# Antibody Fv variants against a cyanobacterial glutaredoxin

The target is a glutaredoxin from Cyanobacteriota: MLDFLNPLLNRHPERVKANVELYTWQTCPYCIRAKILLWWKGVNFTEYKIDGDAAARAKMAERANGRRTVPQIFINNQHIGGCDDLYQLDTQSQLDPLLAQAAI

The starting binder is an antibody Fv: VH: QVQLVQSGAEVKKPGASVKVSCKASGYTFTRHVMNWVRQATGQGLEWMGWIAPDSGRTGYAQKFQGRVTMTRNTSISTAYMELSSLRSEDTAVYYCARDVTPPPWLGFDYWGQGTTVTVSS VL: QSVLTQPPSVSAAPGQKVTISCSGSSSNIGRVFVSWYQQLPGTAPKLLIYDNNKRRSGIPDRFSGSKSGTSATLGITGLQTGDEADYYCGTLDSSNLFTAVFGGGTKLTVL

Here is the predicted structure of the unmutated complex.
């Protein structure tokens, strides 16, 4: 249980300095996939579960440049986008440097 | 073209160890988790564990904890699986298999040809 | 002893359709993704389906995957004698350290 939430499987958890937030639905497969990548990186993210909450979804959309789908991911208050956007950053070797920067 | 080429067949006595190699080519070796899966004759697939080649971190199935060691040499893009204290029930074909994406478990898209390990007295 | 349950065998005639089930739990299929593998006699397994229903490049569209609740299904239409193989479902068990699991396998016979 603890190993899942702080996976020893990741590369270098001590190098994660960023504040990471996700807006999710509990049953959303892309939300699970995004969390798997972040758990793999050793990220202790904040998750906002907004299932069926239209007001929370509208608040998310304001912050996410109008996007209303989940997940929506923020790193140090920068809007990253959804699951595919997160994975693309990692494929391009841009995710680790972003996670290494502390929040101001 | 992604290719995984494994070392040749091995015959071992009970109590010995075996080390199987898996040389990867056609992709960035450190970007994908490598898994090891075995299959005894007439039996199903049995997952043994994984290694993250960039960090060298591993996760082993509980059944093999204490007997299996997975390593790699990134300079030659090669993963290794060593199984110690061999028993006759360890007789199987051993496969390396690459995960589709950097985090594990979305599917094993490329497999080695298999290495037959026979444990007999 | 597999946490993913598959029928031990299925059979159908050439040209027909068959389905192979894979029953799991809320800690695996119910939360994460299913992959399907074909193993022809004497060969390594081959990935057919990943991410529940996505065909690997080069796999014909007569192979399909679906997931509902804690169960997954591999469908094969237009059966050919070359489809005679063992079929395995696979997933991760998110309740235990990113552990991968396979079903026990299903032998498909094409009569």
């Amino acid at each position: 249980m603890l190993d899942f939430l702080n996976p020893l499987l990741n590369r270098h958890p001590e190098r994660v300095k960023a504040n990471v937030e996700l807006y999710t639905w509990q049953t959303c497969p892309y939300c699970i996939r995004a969390k798997i990548l972040l758990w793999w990186k050793g990220v202790n993210f904040t998750e906002y579960k907004i299932d069926g909450d239209a007001a929370a979804r509208a608040k998310m959309a304001e912050r996410a440049n109008g996007r209303r789908t989940v997940p929506q991911i923020f790193i140090n208050n920068q809007h990253i986008g959804g699951c595919d956007d997160l994975y693309q950053l990692d494929t391009q070797s841009q995710l680790d440097p972003l996670l290494a920067q502390a929040a101001i | 073209q992604v290719q995984l080429v494994q070392s040749g067949a091995e015959v071992k006595k009970p109590g010995a160890s075996v080390k199987v190699s898996c040389k990867a080519s056609g992709y960035t070796f450190t970007r994908h988790v490598m898994n090891w899966v075995r299959q005894a004759t007439g039996q199903g697939l049995e997952w043994m564990g994984w290694i993250a080649p960039d960090s060298g971190r591993t996760g082993y199935a509980q059944k093999f904890q204490g007997r299996v060691t997975m390593t790699r040499n990134t300079s030659i893009s090669t993963a290794y699986m060593e199984l110690s204290s061999l028993r006759s029930e360890d007789t199987a074909v051993y496969y390396c298999a690459r995960d589709v994406t950097p985090p594990p478990w979305l599917g094993f898209d490329y497999w080695g040809q298999g290495t037959t390990v026979t444990v007999s007295s | 002893q597999s946490v993913l349950t598959q029928p031990p065998s299925v059979s159908a005639a050439p040209g027909q359709k068959v389905t192979i089930s894979c029953s799991g739990s809320s800690s695996n299929i119910g939360r994460v993704f299913v992959s399907w593998y074909q193993q022809l006699p004497g060969t390594a397994p081959k990935l057919l389906i990943y991410d529940n229903n996505k065909r690997r490049s080069g796999i014909p569209d007569r192979f399909s995957g679906s997931k509902s609740g804690t169960s997954a299904t591999l469908g094969i239409t237009g059966l050919q004698t070359g489809d005679e193989a063992d079929y395995y479902c696979g997933t991760l068990d998110s309740s235990n350290l990113f552990t991968a699991v396979f079903g026990g396998g299903t032998k498909l016979t094409v009569l």

Numbering is sequential along each chain. Binder residues carry the prefix VH or VL, and unprefixed residues belong to the target. Every structure and binding outcome here comes from computation, with nothing measured.

The site is largely helical. At the start, VH V33, VH W50, VH A52 and VH P104 gather around W40, while VH P103 lies against I36, L37, W40 and Y87. VL F98 meets P7, L9 and W39, and VL F33 rests on P29 and R33. Salt bridges join VH D54 to R11 and VL D51 to R33.

Each variant is compared with its parent, the best design so far.

## VH P102I

VH P102I is predicted to strengthen binding. The proline in CDR-H3 only grazes W40 and D90, whereas isoleucine packs against W40, probably because its branched hydrocarbon reaches the indole ring more easily. The pose shifts, bringing VH R57 and VL F98 onto W40 and taking VH V33 off it. This variant becomes the parent.

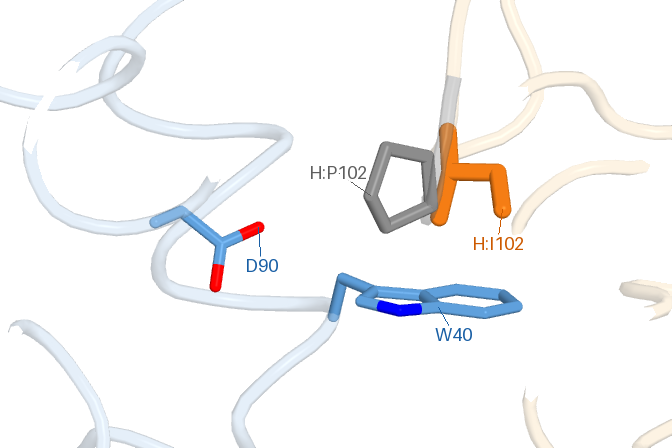
VH P102I beside W40 and D90, with the old side chain gray, the new one orange and target residues blue. Each close-up shows one of several predicted models, with close polar atoms joined by dashes; only those that persist from model to model count as bonds in the text.

## VH R57K, VH I102P, VH W105L and VL R31G

With VH R57K, VH I102P, VH W105L and VL R31G together, computed binding goes down. VH 57 and VH 102 both lose their packing on W40, and VH 57 also gives up a hydrogen bond to its backbone. In the altered pose VH 105 leaves R33, while VL 31 still just brushes I32. Thinner coverage of W40 is a plausible cause, although VH V33 returns there and no single edit can be blamed. The parent stays.

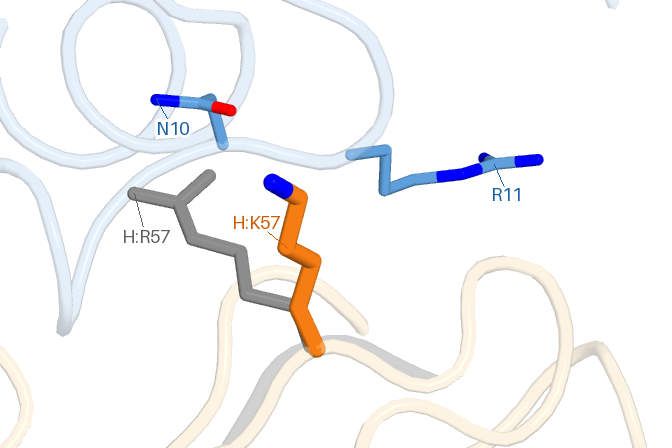
VH R57K near N10 and R11, with the old binder laid onto the new pose.

## VH R57Y, VH P103F, VL R31M and VL F98V

Combining VH R57Y, VH P103F, VL R31M and VL F98V gives a far poorer predicted binder. The complex cannot be modelled reliably, so only the old contacts offer clues. In the parent, VH R57, VH P103 and VL F98 all touch W40, and the latter two also cover I36, while VL R31 hardly meets the target. Enlarging a closely packed proline while shrinking a phenylalanine may spoil the hydrophobic fit. None of these edits is kept.

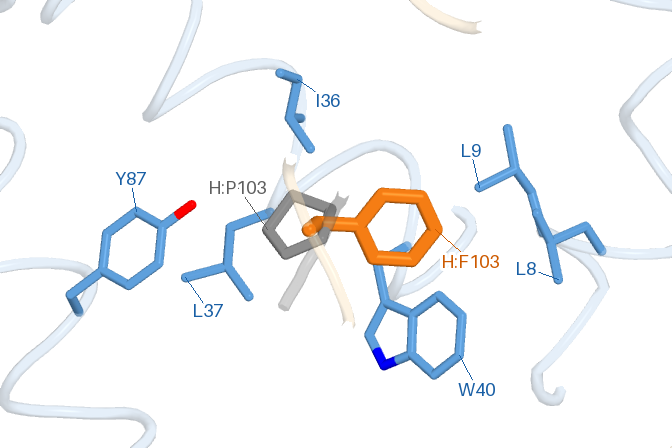
VH P103F among L8, L9, I36, L37, W40 and Y87.

## VH W105L

On its own, VH W105L is predicted to be helpful. The CDR-H3 tryptophan lies against R33 alone, but after a shift in pose leucine reaches R33, I36 and Y87. That wider nonpolar contact probably explains the gain, and the edit is carried forward. It also appears in an earlier losing combination, which shows how a group can hide a useful member.

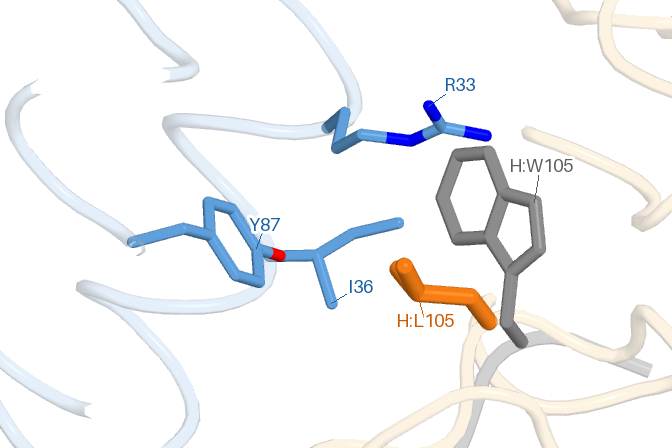
VH W105L with R33, I36 and Y87.

## VL D51Y

VL D51Y is predicted to weaken binding. The aspartate in CDR-L2 forms a salt bridge with R33. Tyrosine still lies against that arginine but offers no negative charge, and packing alone apparently cannot make up for it. The parent keeps its aspartate.

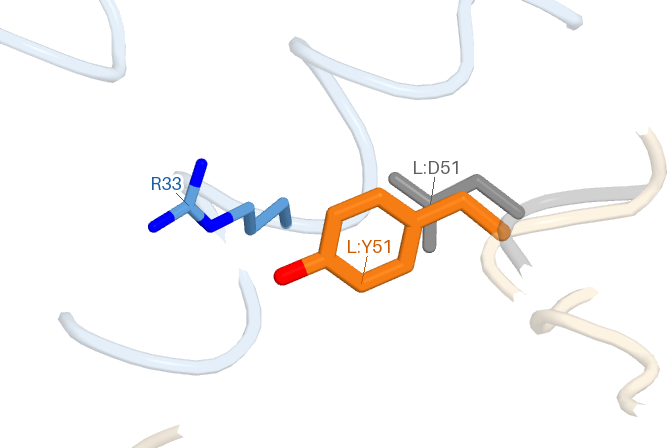
VL D51Y beside R33, with the old binder superimposed on the new pose.

## VL F33Y

Computed binding is about the same with VL F33Y. As the pose moves, this CDR-L1 ring keeps P29 and trades Y30 and R33 for I32 and I36. One patch of aromatic packing seems about as good as the other, and the edit is not adopted.

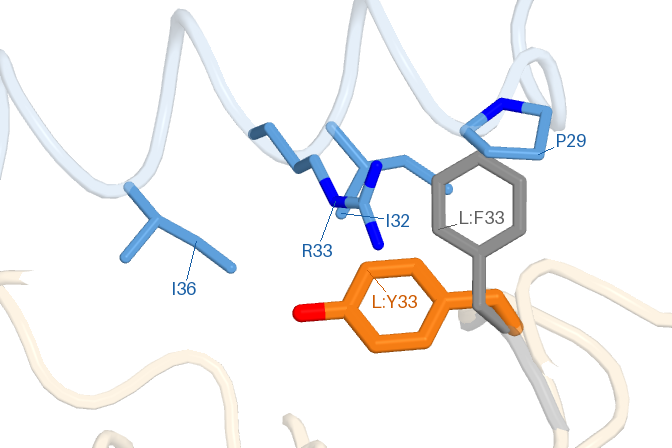
VL F33Y with P29, I32, R33 and I36, the old binder overlaid on the new pose.

## VH R57L

VH R57L sends computed binding sharply down. In this parent, the CDR-H2 arginine packs against L9 and W40 and hydrogen-bonds to both backbones. Leucine touches L9, N10 and W40, but its side chain cannot form hydrogen bonds. The pose also shifts, and VH L105 loses R33 and I36. A purely nonpolar group may be ill suited to a spot lined with polar backbone atoms. Arginine stays.

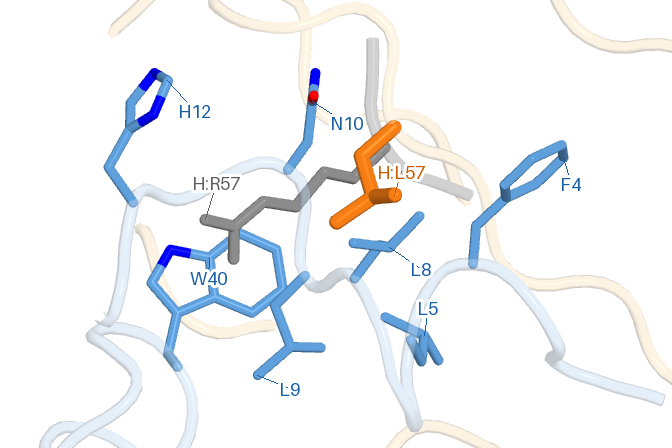
VH R57L among target residues including L9, N10 and W40.

## VH G107I

VH G107I makes a better predicted binder. The glycine has no lasting contact with the target and isoleucine only skims R33, so contacts do little to explain the gain. Replacing a flexible glycine might steady CDR-H3. The edit joins the parent.

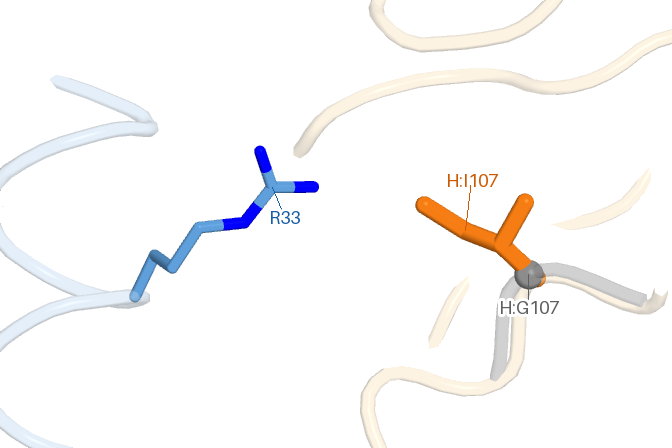
VH G107I near R33.

## VH A52S, VH L105W, VL G30N and VL L97P

Together, VH A52S, VH L105W, VL G30N and VL L97P are predicted to strengthen binding. VH 52 stays against W40. The restored VH W105 lacks leucine's contact with I36, but keeps R33 and Y87 and adds a hydrogen bond to Y87. VL N30 settles on T27, which glycine only brushes, and in CDR-L3, VL P97 covers F4 and I36 as well as W39.

Elsewhere, VL R31 gains Q26, VL F98 gains W39, and VH R57 comes close to the similarly charged R11. Broader VL packing and the new hydrogen bond may both contribute, but the group cannot show that tryptophan beats leucine at VH 105. All four edits pass into the new parent.

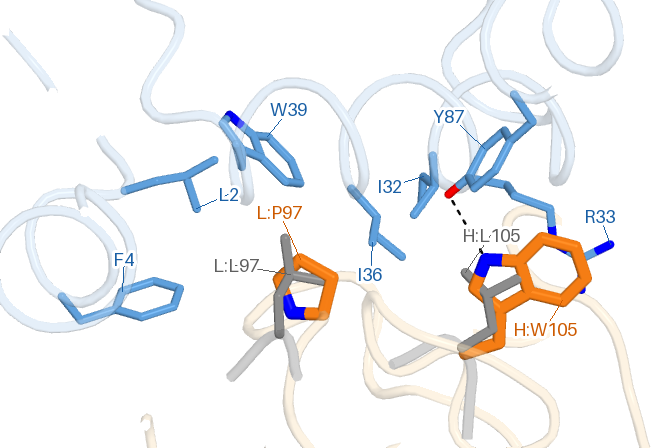
VH L105W and VL L97P with target residues including F4, R33, I36, W39 and Y87.

## VH R57H

VH R57H is predicted to be harmless, with no clear gain. Histidine lies against L8 and N10, giving up arginine's packing on R11 and W40 and its hydrogen bond to the W40 backbone. It also removes the close pairing of positive charges at R11, so loss and relief may cancel. The parent is unchanged.

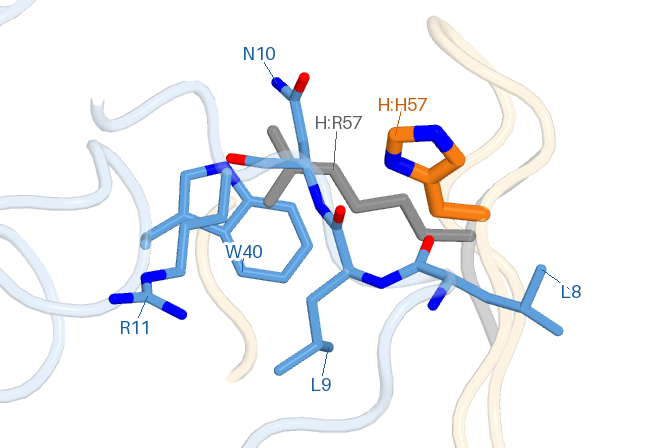
VH R57H with L8, L9, N10, R11 and W40.

## VH R57L, VL N30G, VL R31G and VL P97L

The variant carrying VH R57L, VL N30G, VL R31G and VL P97L is a poorer predicted binder. VH L57 still meets R11 and W40 but lacks the hydrogen bond. The two glycines leave only glancing contacts in place of packing on Q26 and T27, and VL L97 retains W39 while losing F4 and I36. The result agrees with the earlier VH R57L variant, though the VL edits may share responsibility. All four are dropped.

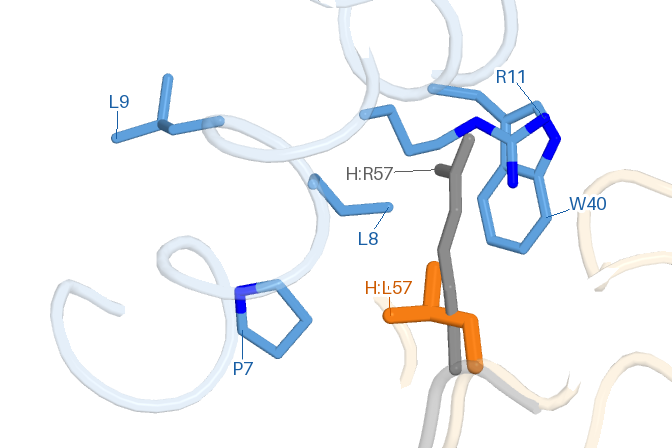
VH R57L with P7, L8, L9, R11 and W40.

## VH R57Q

VH R57Q leaves computed binding about level. Glutamine makes only light contact with P7, N10 and R11, shedding both the W40 interactions and the like-charge pairing, while VL P97 picks up I32. Since glutamine and histidine are tolerated and leucine fares badly, polarity may matter more here than any one contact. The parent retains arginine.

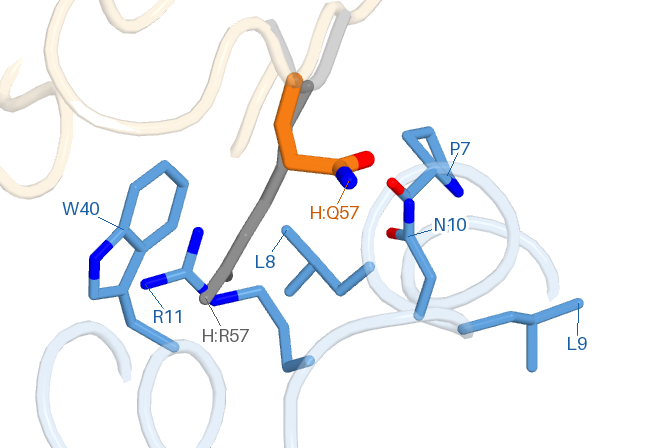
VH R57Q among target residues including P7, N10, R11 and W40.

## VL R31N

VL R31N is predicted to be neutral. Arginine rests against Q26, whereas asparagine hydrogen-bonds to its backbone. This target loop seems to accept either interaction, and the edit is not carried forward.

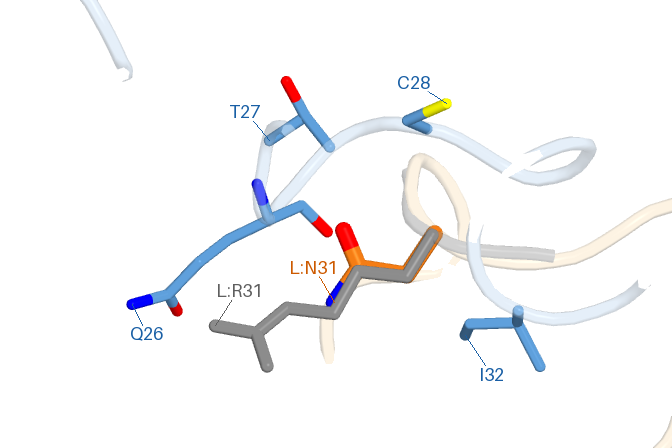
VL R31N near Q26, T27, C28 and I32.

## VH G56K

With VH G56K, predicted binding hardly changes. Neither glycine nor lysine holds a contact with the target, which probably explains why the added bulk and charge matter so little. VL P97 again gains I32 without evident benefit. The parent stands.

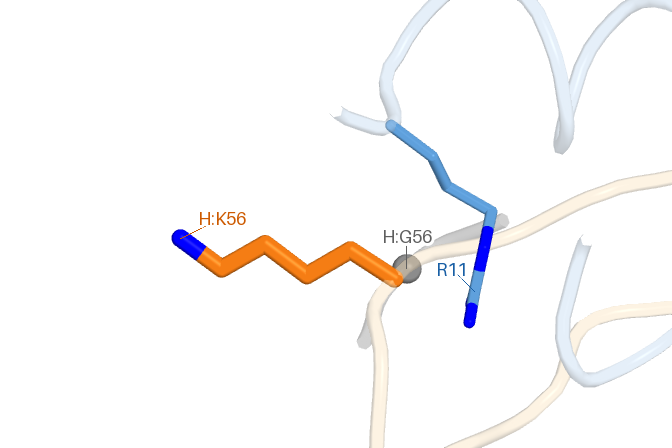
VH G56K shown with R11.

## VH S52V

VH S52V makes little difference to computed binding. Serine and valine both sit against W40, suggesting that the hydroxyl is dispensable. VH R57 loses its hydrogen bond to the W40 backbone along with its closeness to R11, changes that may offset each other. Serine is retained.

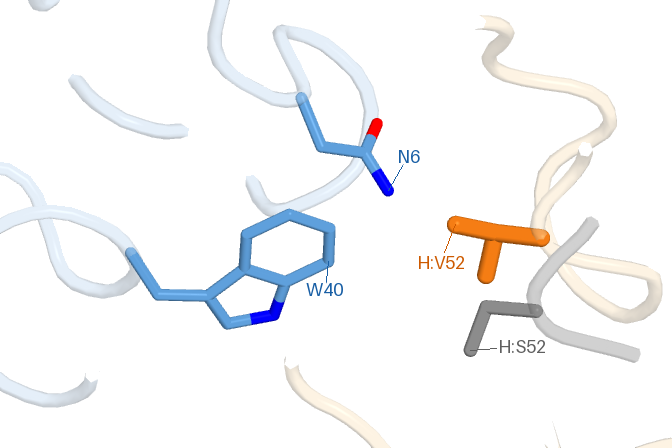
VH S52V with N6 and W40.

## The final design

The best design is the parent formed by the VH A52S, VH L105W, VL G30N and VL L97P variant: VH: QVQLVQSGAEVKKPGASVKVSCKASGYTFTRHVMNWVRQATGQGLEWMGWISPDSGRTGYAQKFQGRVTMTRNTSISTAYMELSSLRSEDTAVYYCARDVTIPPWLIFDYWGQGTTVTVSS VL: QSVLTQPPSVSAAPGQKVTISCSGSSSNINRVFVSWYQQLPGTAPKLLIYDNNKRRSGIPDRFSGSKSGTSATLGITGLQTGDEADYYCGTLDSSNPFTAVFGGGTKLTVL

It differs from the start by VH A52S, VH P102I, VH G107I, VL G30N and VL L97P, with VH 105 back at tryptophan. It is a far better predicted binder than the start, and its interface is modelled with confidence.

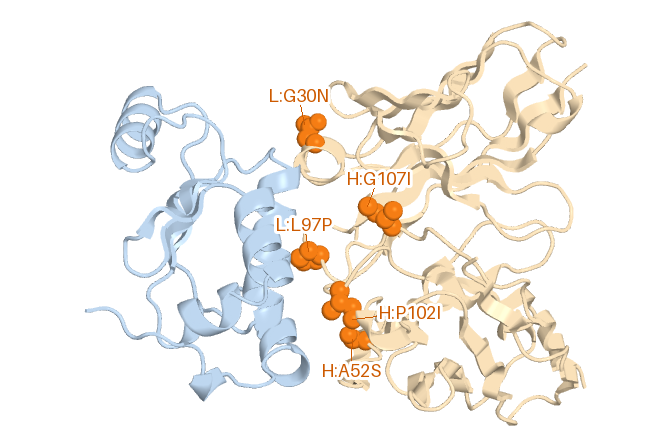
The final complex, with the target pale blue, the binder pale orange and side chains that differ from the start as orange spheres.

## What this target wants from a binder

The predictions favor close packing around W40 and its hydrophobic neighbors. VH W50, VH I102, VH P103, VH P104 and VL F98 supply it, alongside a small side chain such as serine or valine at VH 52. VL P97 extends the cover across F4, I36 and W39, although its benefit, like that of VL N30, is seen only in combination.

Around R33, they favor aspartate at VL 51, an aromatic ring at VL 33, and a leucine or tryptophan at VH 105 that also reaches Y87. Isoleucine is preferred to glycine at VH 107 despite little direct contact. Polar side chains suit the edges: arginine, histidine or glutamine at VH 57, and arginine or asparagine at VL 31.

The clearest predicted liabilities are leucine at VH 57, proline at VH 102 and replacing the salt bridge to R33 with tyrosine packing. Changing several of the residues around W40 at once is also risky.